# A Helical Minibinder at the Surface of a Kribbella DUF2867 Protein

A tryptophan is the most distinctive residue of this site on the target, a DUF2867 domain-containing protein from Kribbella. All three helices of the starting 69-residue minibinder reach it, and beyond it lies a largely hydrophobic surface interspersed with charged side chains.

Target sequence: MRVLTYAEELGEALSTADEFDVKTTVGKADLREFTAGALSWSPLWMRALFAVRYVFAKALRLDTANVPITARPTPTGMDFTPGSKIGFFTVTRAEEDRYLLLEVVDNHLTGYLAMTAEPVADGNKLSLITMVKFHRKAGKGYYQVIKPFHHLIVTGMLHAGARATKP

Starting binder sequence: DDDDYDDFFRRFRRVMRRHARRLFRLFRRSPGAYLLFLFIFREFYDAPGDPEAAADAFERFVERLLRLN

This is the structural model for those sequences.
């Protein structure tokens, strides 16, 4: 495994990951602009997604506890304090202008998404890091189904985030 | 049993392949929605009871989601 900037800061998420993916590019975005751009979503579209989910989740007797659907994340509006929420992610660790580690936990897997920024001559070296820890075989099977699709979408997220500047 | 999910995963793969280009276009416009979609996808996968009912519900969820676009 290639040595990553901030590997020690990612800690257990990286060292215990069963699946790992890094996408890297260079851009002018800082960490907050990169994160907001990579996670861009429409509040109305997210509301529609949640509403449709609620109907089917209720029919399947899934936990219908609220998924936090907030306004589109903005560079200044995100709270990087550990324990805070950004969308449905929980912030586990962060250092301003360096890295942000996000976490989603369920019965079958824990997913981590890390955004990192490292200053370089032409701007920032920006990385979007996916780490997955499986708790059950079902989580592993799930990931194998989505993996090719994940690769394509995460590359798009990387570039959208890297191109993000002050609007 | 975890090993009994093979038919469920085949169904999920088929649904994802059938709608891949439309889903890809949607998530390029809203990258954060991709991650929420994956989270919700797991809820259907992890649903108690009949895996076939969960797969049917997931397929209809995807179709409904794409029509709202």
């Amino acid at each position: 495994m290639r040595v990553l900037t901030y590997a020690e800061e990612l800690g257990e998420a990286l060292s215990t990951a069963d699946e790992f993916d890094v996408k890297t590019t260079v851009g002018k975005a800082d960490l907050r602009e990169f994160t907001a751009g990579a996670l861009s979503w429409s509040p109305l579209w997210m509301r529609a997604l949640f509403a449709v989910r609620y109907v089917f989740a209720k029919a399947l007797r899934l936990d219908t506890a609220n998924v936090p659907i907030t306004a589109r994340p903005t560079p200044t509006g995100m709270d990087f304090t550990p324990g805070s929420k950004i969308g449905f992610f929980t912030v586990t660790r962060a250092e301003e202008d360096r890295y942000l580690l996000l976490e989603v936990v369920d019965n079958h897997l824990t997913g981590y998404l890390a955004m990192t920024a490292e200053p370089v001559a032409d701007g920032n070296k920006l990385s979007l890091i996916t780490m997955v820890k499986f708790h059950r075989k079902a989580g592993k099977g799930y990931y194998q189904v989505i993996k090719p699709f994940h690769h394509l979408i995460v590359t798009g997220m990387l570039h959208a985030g890297a191109r993000a500047t002050k609007p | 049993d975890d090993d009994d999910y093979d038919d469920f995963f085949r169904r999920f793969r088929r649904v994802m392949r059938r709608h891949a280009r439309r889903l890809f276009r949607l998530f390029r416009r809203s990258p954060g929605a991709y991650l929420l979609f994956l989270f919700i996808f797991r809820e259907f996968y992890d649903a108690p009871g009949d895996p076939e009912a969960a797969a049917d519900a997931f397929e209809r969820f995807v179709e409904r989601l794409l029509r709202l676009n």

Every structure here, and every rise, fall or lack of change in affinity, is estimated by computation rather than measured. Each trial makes replacements in the binder and is compared with the parent sequence, the best design up to that point. Replacements are carried forward only when predicted affinity increases.

## The surfaces around target Arg53 and Phe149

Trial 1 changes glutamate 43 to leucine and phenylalanine 61 to isoleucine, and predicted affinity decreases. In the parent sequence, Glu43 on helix 2 forms a salt bridge with target Arg53, while Phe61 on helix 3 covers target Leu49, Val52, Arg53 and Phe56. The variant cannot be placed reliably, so the loss of charge pairing and aromatic surface is an inferred explanation.

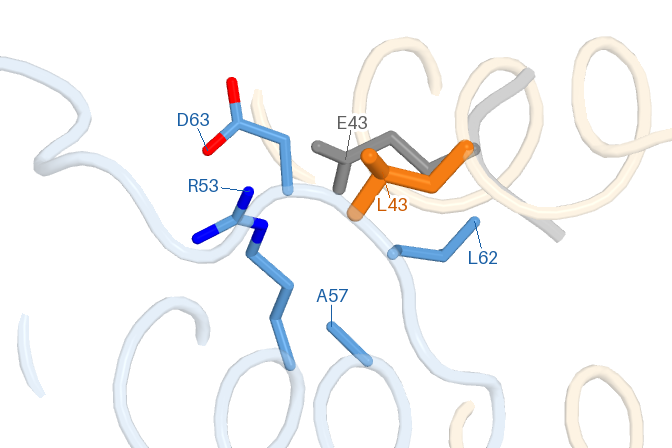
Glutamate 43 to leucine is overlaid on the parent pose near target Arg53 and Leu62, with the old side chain gray, the new one orange and target residues blue. In every panel, a dashed line is a polar contact in that particular model; the discussion ignores those that don't recur across predictions.

Trial 2 combines arginine 13 to lysine, phenylalanine 27 to isoleucine and alanine 57 to serine, which lowers predicted affinity. Binder Arg13 only grazes target Val145, but binder Phe27 rests against target Phe149 and Ile153, and binder Ala57 against target Leu60. Shrinking Phe27 or making Ala57 polar could weaken these hydrophobic contacts, although the new arrangement is uncertain.

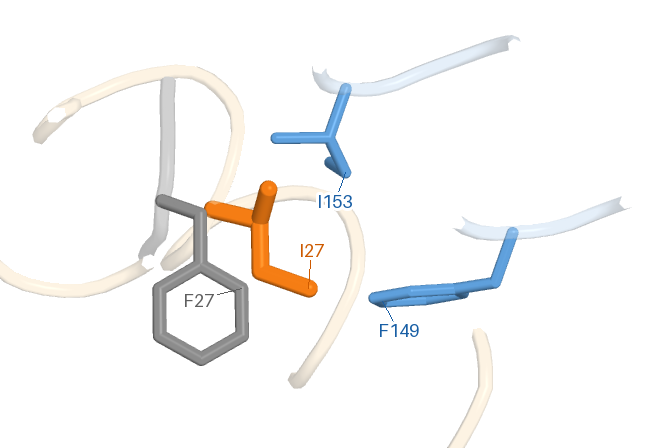
Phenylalanine 27 to isoleucine is overlaid on the parent pose beside target Phe149 and Ile153.

With proline 31 to glutamine and phenylalanine 61 to tryptophan in trial 3, predicted affinity decreases. Pro31 begins binder helix 2 and touches target Met157. Glutamine is more flexible and polar, and tryptophan may be too bulky for the space beside target Val52 and Phe56. No dependable structure separates these possibilities.

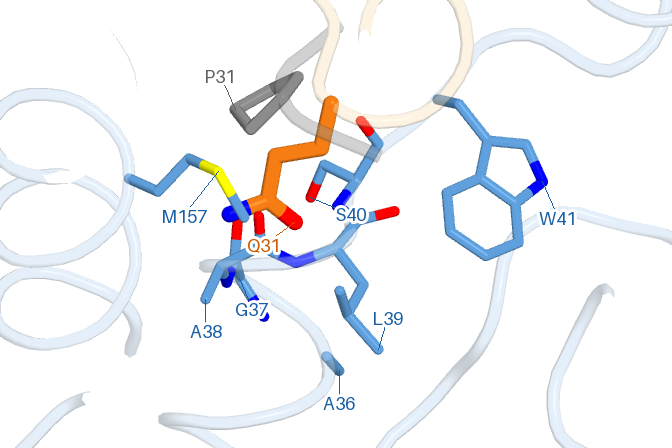
Proline 31 to glutamine is superimposed on the parent pose near target Ser40 and Met157.

Trial 4 introduces phenylalanine 27 to tyrosine, leucine 35 to isoleucine and phenylalanine 44 to methionine. Predicted affinity decreases. All three positions face nonpolar surfaces, with binder Phe27 at target Phe149, binder Leu35 at target Phe88, Phe89 and Met157, and binder Phe44 at target Phe56 and Leu60. An added hydroxyl or altered shapes may fit poorly, but the variant's contacts are unresolved.

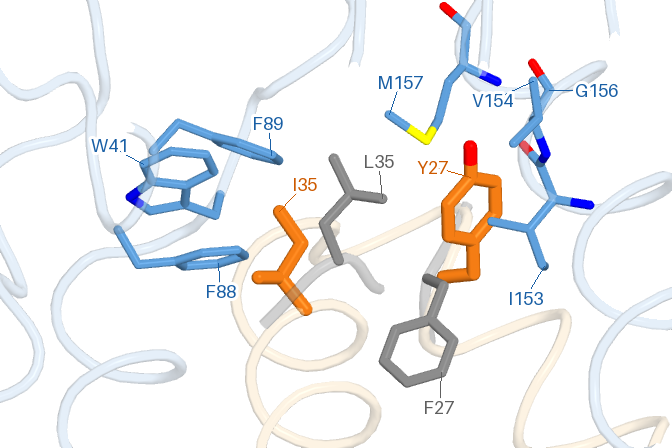
Leucine 35 to isoleucine and phenylalanine 27 to tyrosine are overlaid on the parent pose among target Phe88, Phe89, Ile153 and Met157.

In trial 5, alanine 20 to glutamine and arginine 64 to leucine leave predicted affinity essentially unchanged, so neither is kept. Binder Ala20 on helix 1 lightly brushes target Phe149, and binder Arg64 on helix 3 lies against target Val52. Leucine might substitute for the hydrocarbon stem of arginine, though the modelled placement is too uncertain to confirm this.

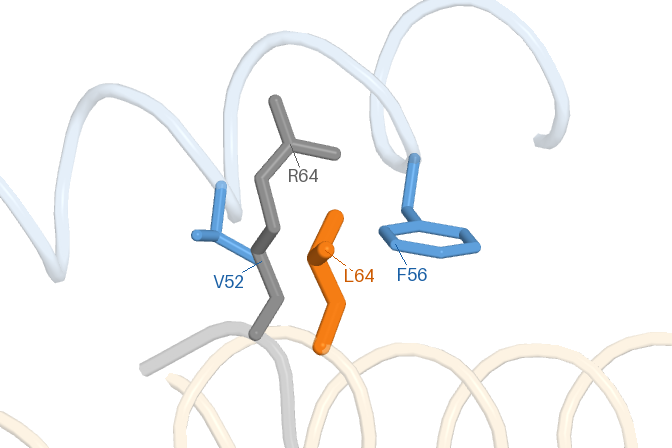
Arginine 64 to leucine appears beside target Val52 and Phe56.

Trial 6 pairs tyrosine 34 to phenylalanine with alanine 54 to glutamine, and predicted affinity decreases. Binder Tyr34 sits among target Phe149, His150 and Ile153 and hydrogen bonds to the histidine's side chain and backbone, whereas binder Ala54 scarcely reaches target Leu60. Loss of the hydroxyl is a plausible cause, but it is not isolated and the new geometry is unclear.

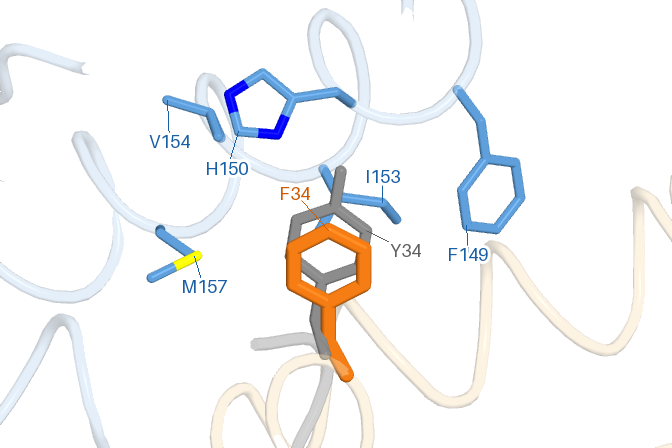
Tyrosine 34 to phenylalanine is superimposed on the parent pose near target Phe149, His150 and Ile153.

## The helix bearing target Trp45 and the charged rim

Trial 7 changes only alanine 33 to tyrosine, which decreases predicted affinity. The methyl group of binder Ala33, early in helix 2, lies against target Trp45. The variant has no reliable binding mode, but a phenol ring probably needs more room than this close approach allows.

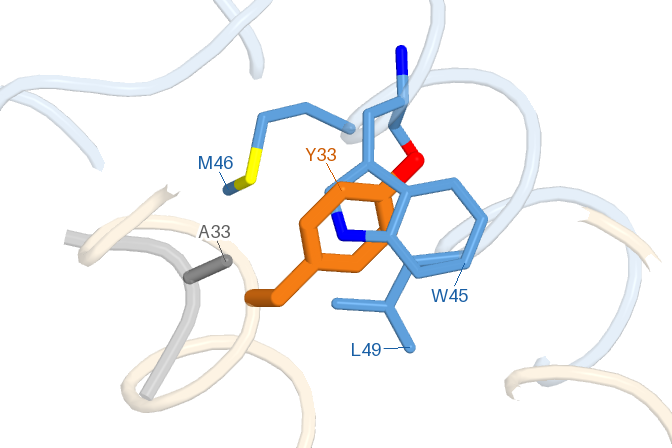
Alanine 33 to tyrosine is overlaid on the parent pose beside target Trp45, Met46 and Leu49.

Phenylalanine 44 to leucine, alanine 47 to serine and phenylalanine 61 to alanine make up trial 8, where predicted affinity decreases. Both binder rings originally meet target Phe56, and Ala47, in a binder loop, touches target Leu60. The replacements presumably strip hydrophobic cover from this target helix, although their contacts cannot be established.

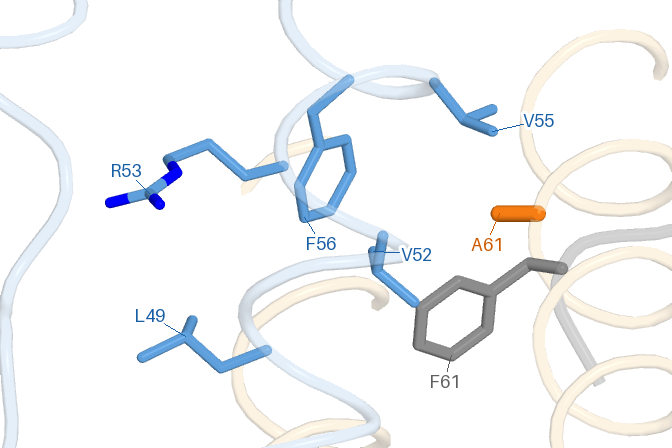
Phenylalanine 61 to alanine is shown with target Leu49, Val52, Arg53 and Phe56.

Trial 9 changes aspartate 3 to histidine and leucine 26 to arginine. Predicted affinity decreases, and the starting design remains the parent sequence. At opposite ends of binder helix 1, Asp3 forms a salt bridge with target Lys137 and Leu26 leans on target Trp45. Removing the acid or adding charge to a nonpolar contact could each be costly, but no trustworthy pose shows which matters.

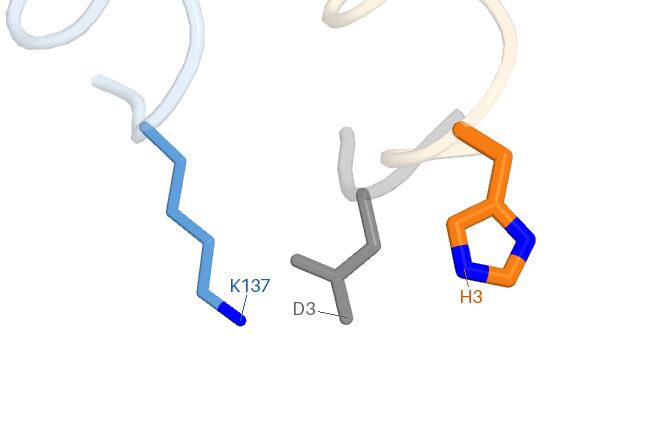
Aspartate 3 to histidine is superimposed on the parent pose next to target Lys137.

## The hydrophobic center, from target Phe89 to Phe56

Trial 10 combines leucine 35 to phenylalanine with phenylalanine 41 to isoleucine, and predicted affinity increases. Binder Phe35 keeps target Phe89 and Met157 and exchanges target Phe88 for Leu39 and Leu113, suggesting that the ring fills a hydrophobic recess more fully. Binder Ile41 loses target Ile146 but retains target Tyr142, which binder Phe12 now also meets. Both replacements enter the parent sequence, with their separate contributions unknown.

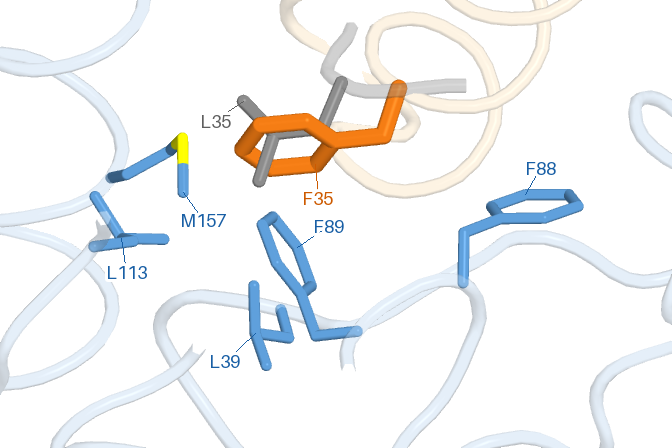
Leucine 35 to phenylalanine is shown among target Leu39, Phe88, Phe89, Leu113 and Met157.

Trial 11 tests phenylalanine 61 to alanine alone. Predicted affinity decreases sharply. The binder ring spans target Val52, Arg53 and Phe56, and without it the binder can no longer be positioned with confidence. A methyl group cannot cover that surface, which suggests that Phe61 anchors helix 3.

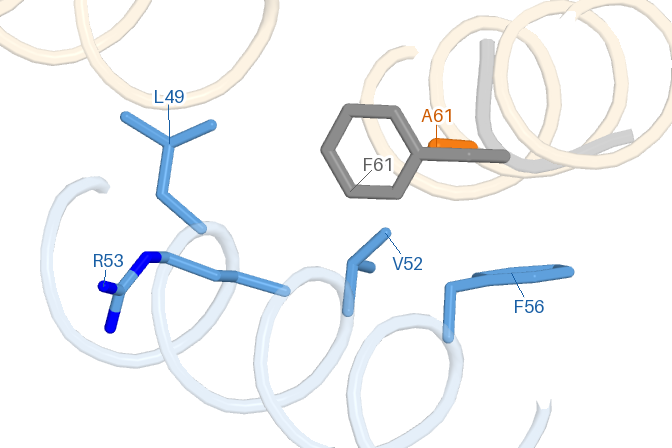
Phenylalanine 61 to alanine appears opposite target Leu49, Val52, Arg53 and Phe56.

In trial 12, leucine 36 to alanine increases predicted affinity and is carried forward. Binder Ala36 gives up target Leu49 but still meets target Met46, Phe50 and Phe88, while binder Phe39 and Ile40 gain contact with target Phe50. The smaller side chain, which also favors helix formation, may let helix 2 settle more comfortably against the target.

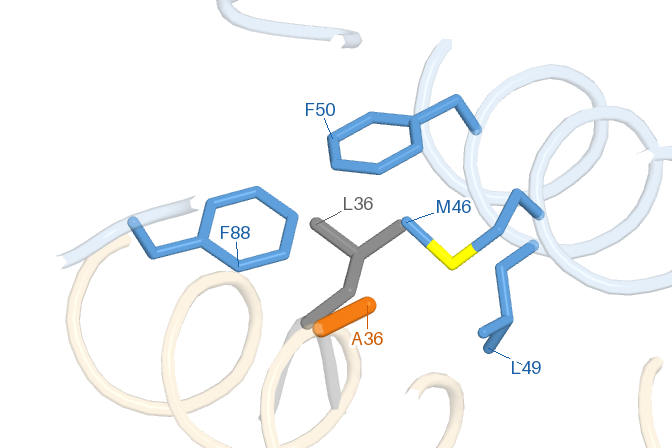
Leucine 36 to alanine is shown among target Met46, Leu49, Phe50 and Phe88.

When trial 13 changes phenylalanine 44 to proline, predicted affinity decreases. The local contacts do not explain this, since binder Pro44 retains target Leu60 and adds target Phe56. Proline lacks the backbone hydrogen bond donor that a helix uses and may distort helix 2, where binder Phe39 loses target Phe50.

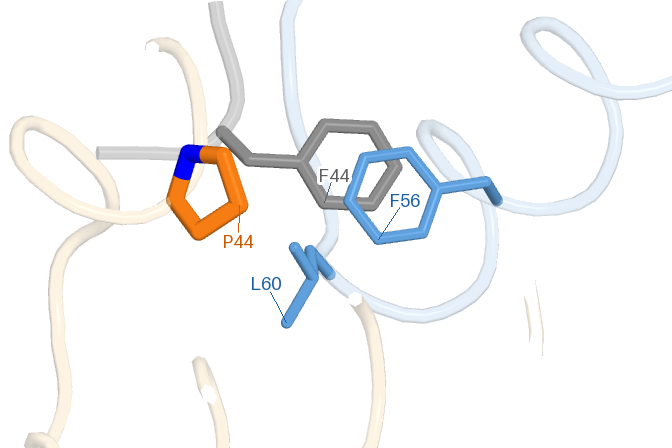
Phenylalanine 44 to proline appears beside target Phe56 and Leu60.

Trial 14 makes the replacements phenylalanine 35 to methionine and phenylalanine 61 to tryptophan, and predicted affinity decreases. Binder Met35 keeps target Phe89 and Met157 but loses target Leu39 and Leu113. Binder Trp61 preserves the old ring's contacts and adds target Leu49. Poorer filling at position 35, strain from the larger ring at 61, or both could be responsible.

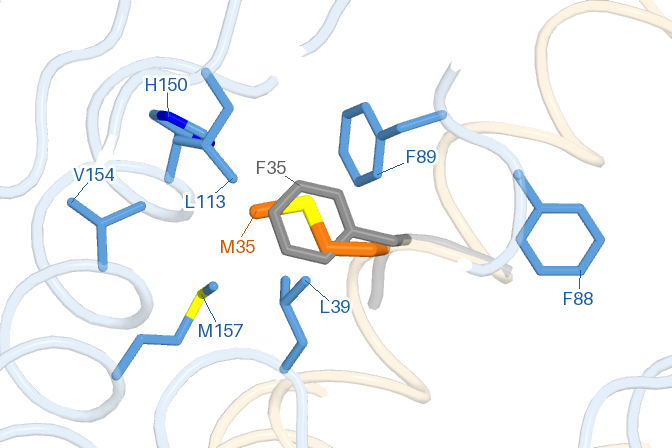
Phenylalanine 35 to methionine is shown with target Leu39, Phe89, Leu113 and Met157.

## The loops at target Ser42 and His108

With alanine 20 to glutamine and serine 30 to asparagine in trial 15, predicted affinity increases, and both are retained. In the loop after binder helix 1, Asn30 preserves serine's hydrogen bond to the backbone of target Ser42 and adds contact with target Trp41 and Trp45. Binder Gln20 only skims target Pro148 and Phe149, whereas alanine sits firmly against the latter. The contacts point toward the asparagine, but its effect is not isolated.

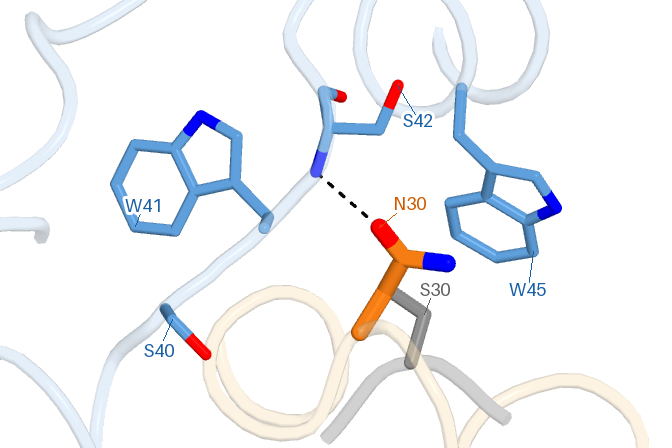
Serine 30 to asparagine appears near target Trp41, Ser42 and Trp45.

Trial 16 couples tyrosine 45 to leucine with phenylalanine 61 to alanine, which lowers predicted affinity. Binder Leu45 stays against target His108, adds a backbone hydrogen bond to it, and reaches target Ala138 and Tyr142. Binder Ala61 keeps only target Val52, losing target Leu49, Arg53 and Phe56. Given trial 11, the missing Phe61 ring is the likely cause.

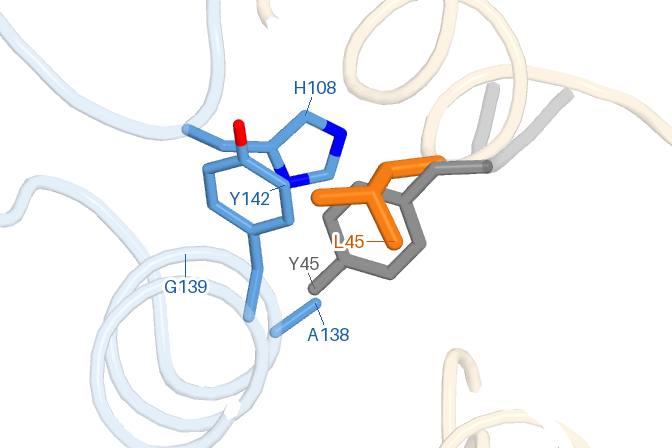
Tyrosine 45 to leucine is shown beside target His108, Ala138 and Tyr142.

## The flanks of binder helix 2, at target Tyr142 and Leu49

Trial 17 changes tyrosine 5 to glutamate, leucine 38 to alanine and phenylalanine 39 to glycine. Predicted affinity increases, and all three join the parent sequence. Their own contacts offer no explanation: binder positions 5 and 39 lose target His108 and Phe88, respectively, and binder position 38 remains marginal at target Tyr142. Removing bulk may help other residues approach, since binder Met16 gains target Ile146 and binder Arg42 gains target His108 and Leu109.

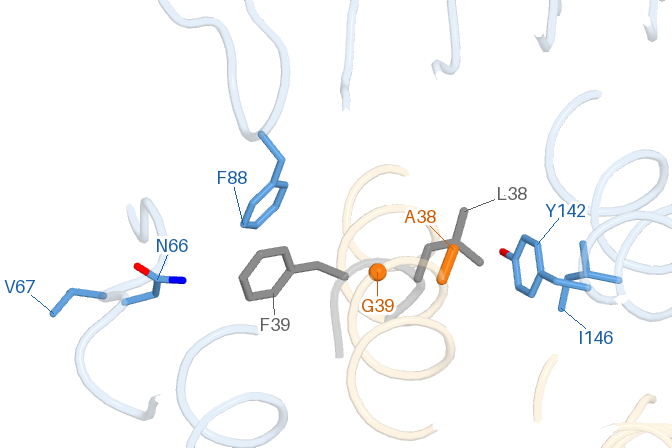
Phenylalanine 39 to glycine and leucine 38 to alanine appear with target Phe88, Tyr142 and Ile146.

Isoleucine 40 to arginine, in trial 18, produces a large decrease in predicted affinity. Binder Ile40 nestles against target Leu49 and Arg53. Arginine would bring a long, positive side chain into a nonpolar contact beside another positive charge. This is a likely conflict, though the variant yields no credible pose in which to see it.

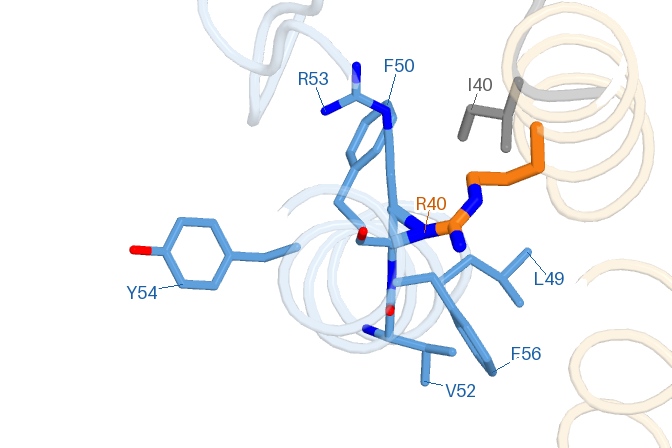
Isoleucine 40 to arginine is shown near target Leu49, Phe50 and Arg53.

Trial 19 combines aspartate 6 to glutamate, phenylalanine 9 to isoleucine and tyrosine 45 to leucine. Predicted affinity increases, and the replacements are kept. Binder Glu6 just reaches target Lys137, where aspartate has no lasting contact. Binder Ile9 keeps target Gly141 and Tyr142 but releases target Ala138, and binder Leu45 preserves contact with target His108 and Ala138. Binder Glu5 now meets that alanine and forms a salt bridge with target Arg136, so the smaller side chains may together make room for the start of helix 1.

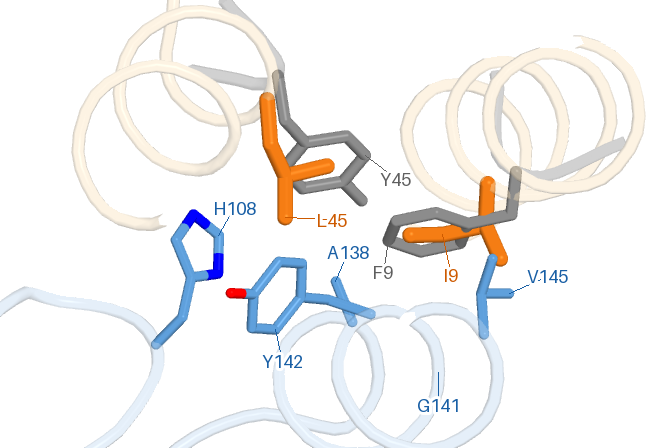
Phenylalanine 9 to isoleucine and tyrosine 45 to leucine appear among target His108, Ala138, Gly141 and Tyr142.

## The interface as a whole

The design from trial 19 is the best overall, with a predicted affinity far above that of the starting binder and a confidently modelled interface.

Final binder sequence: DDDDEEDFIRRFRRVMRRHQRRLFRLFRRNPGAYFAFAGIIREFLDAPGDPEAAADAFERFVERLLRLN

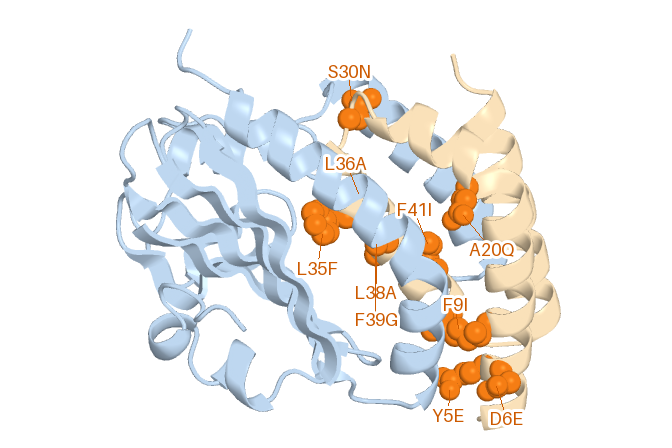
The final complex is shown with the target pale blue, the binder pale orange and side chains that differ from the start as orange spheres.

The predictions favor a hydrophobic core with carefully sized side chains. The clearest preferences are phenylalanine at binder position 61 and a nonpolar residue such as isoleucine at 40, both against the target helix around Arg53. Alanine suits binder positions 33 and 36, near target Trp45 and Met46. Combined replacements give weaker support for phenylalanine at 27, 35 and 44, and for reduced bulk at 9, 38, 39, 41 and 45.

Around this core, the favored design supplies polar partners: binder Asn30 for the backbone of target Ser42, Tyr34 for target His150, Arg42 for target Asp106, Glu43 for target Arg53, and Glu5 and Asp46 for target Arg136. None of these pairings is tested alone. The predictions argue against a bulky ring at binder position 33 and proline at 44, and most strongly against arginine at 40 or cutting Phe61 back to alanine.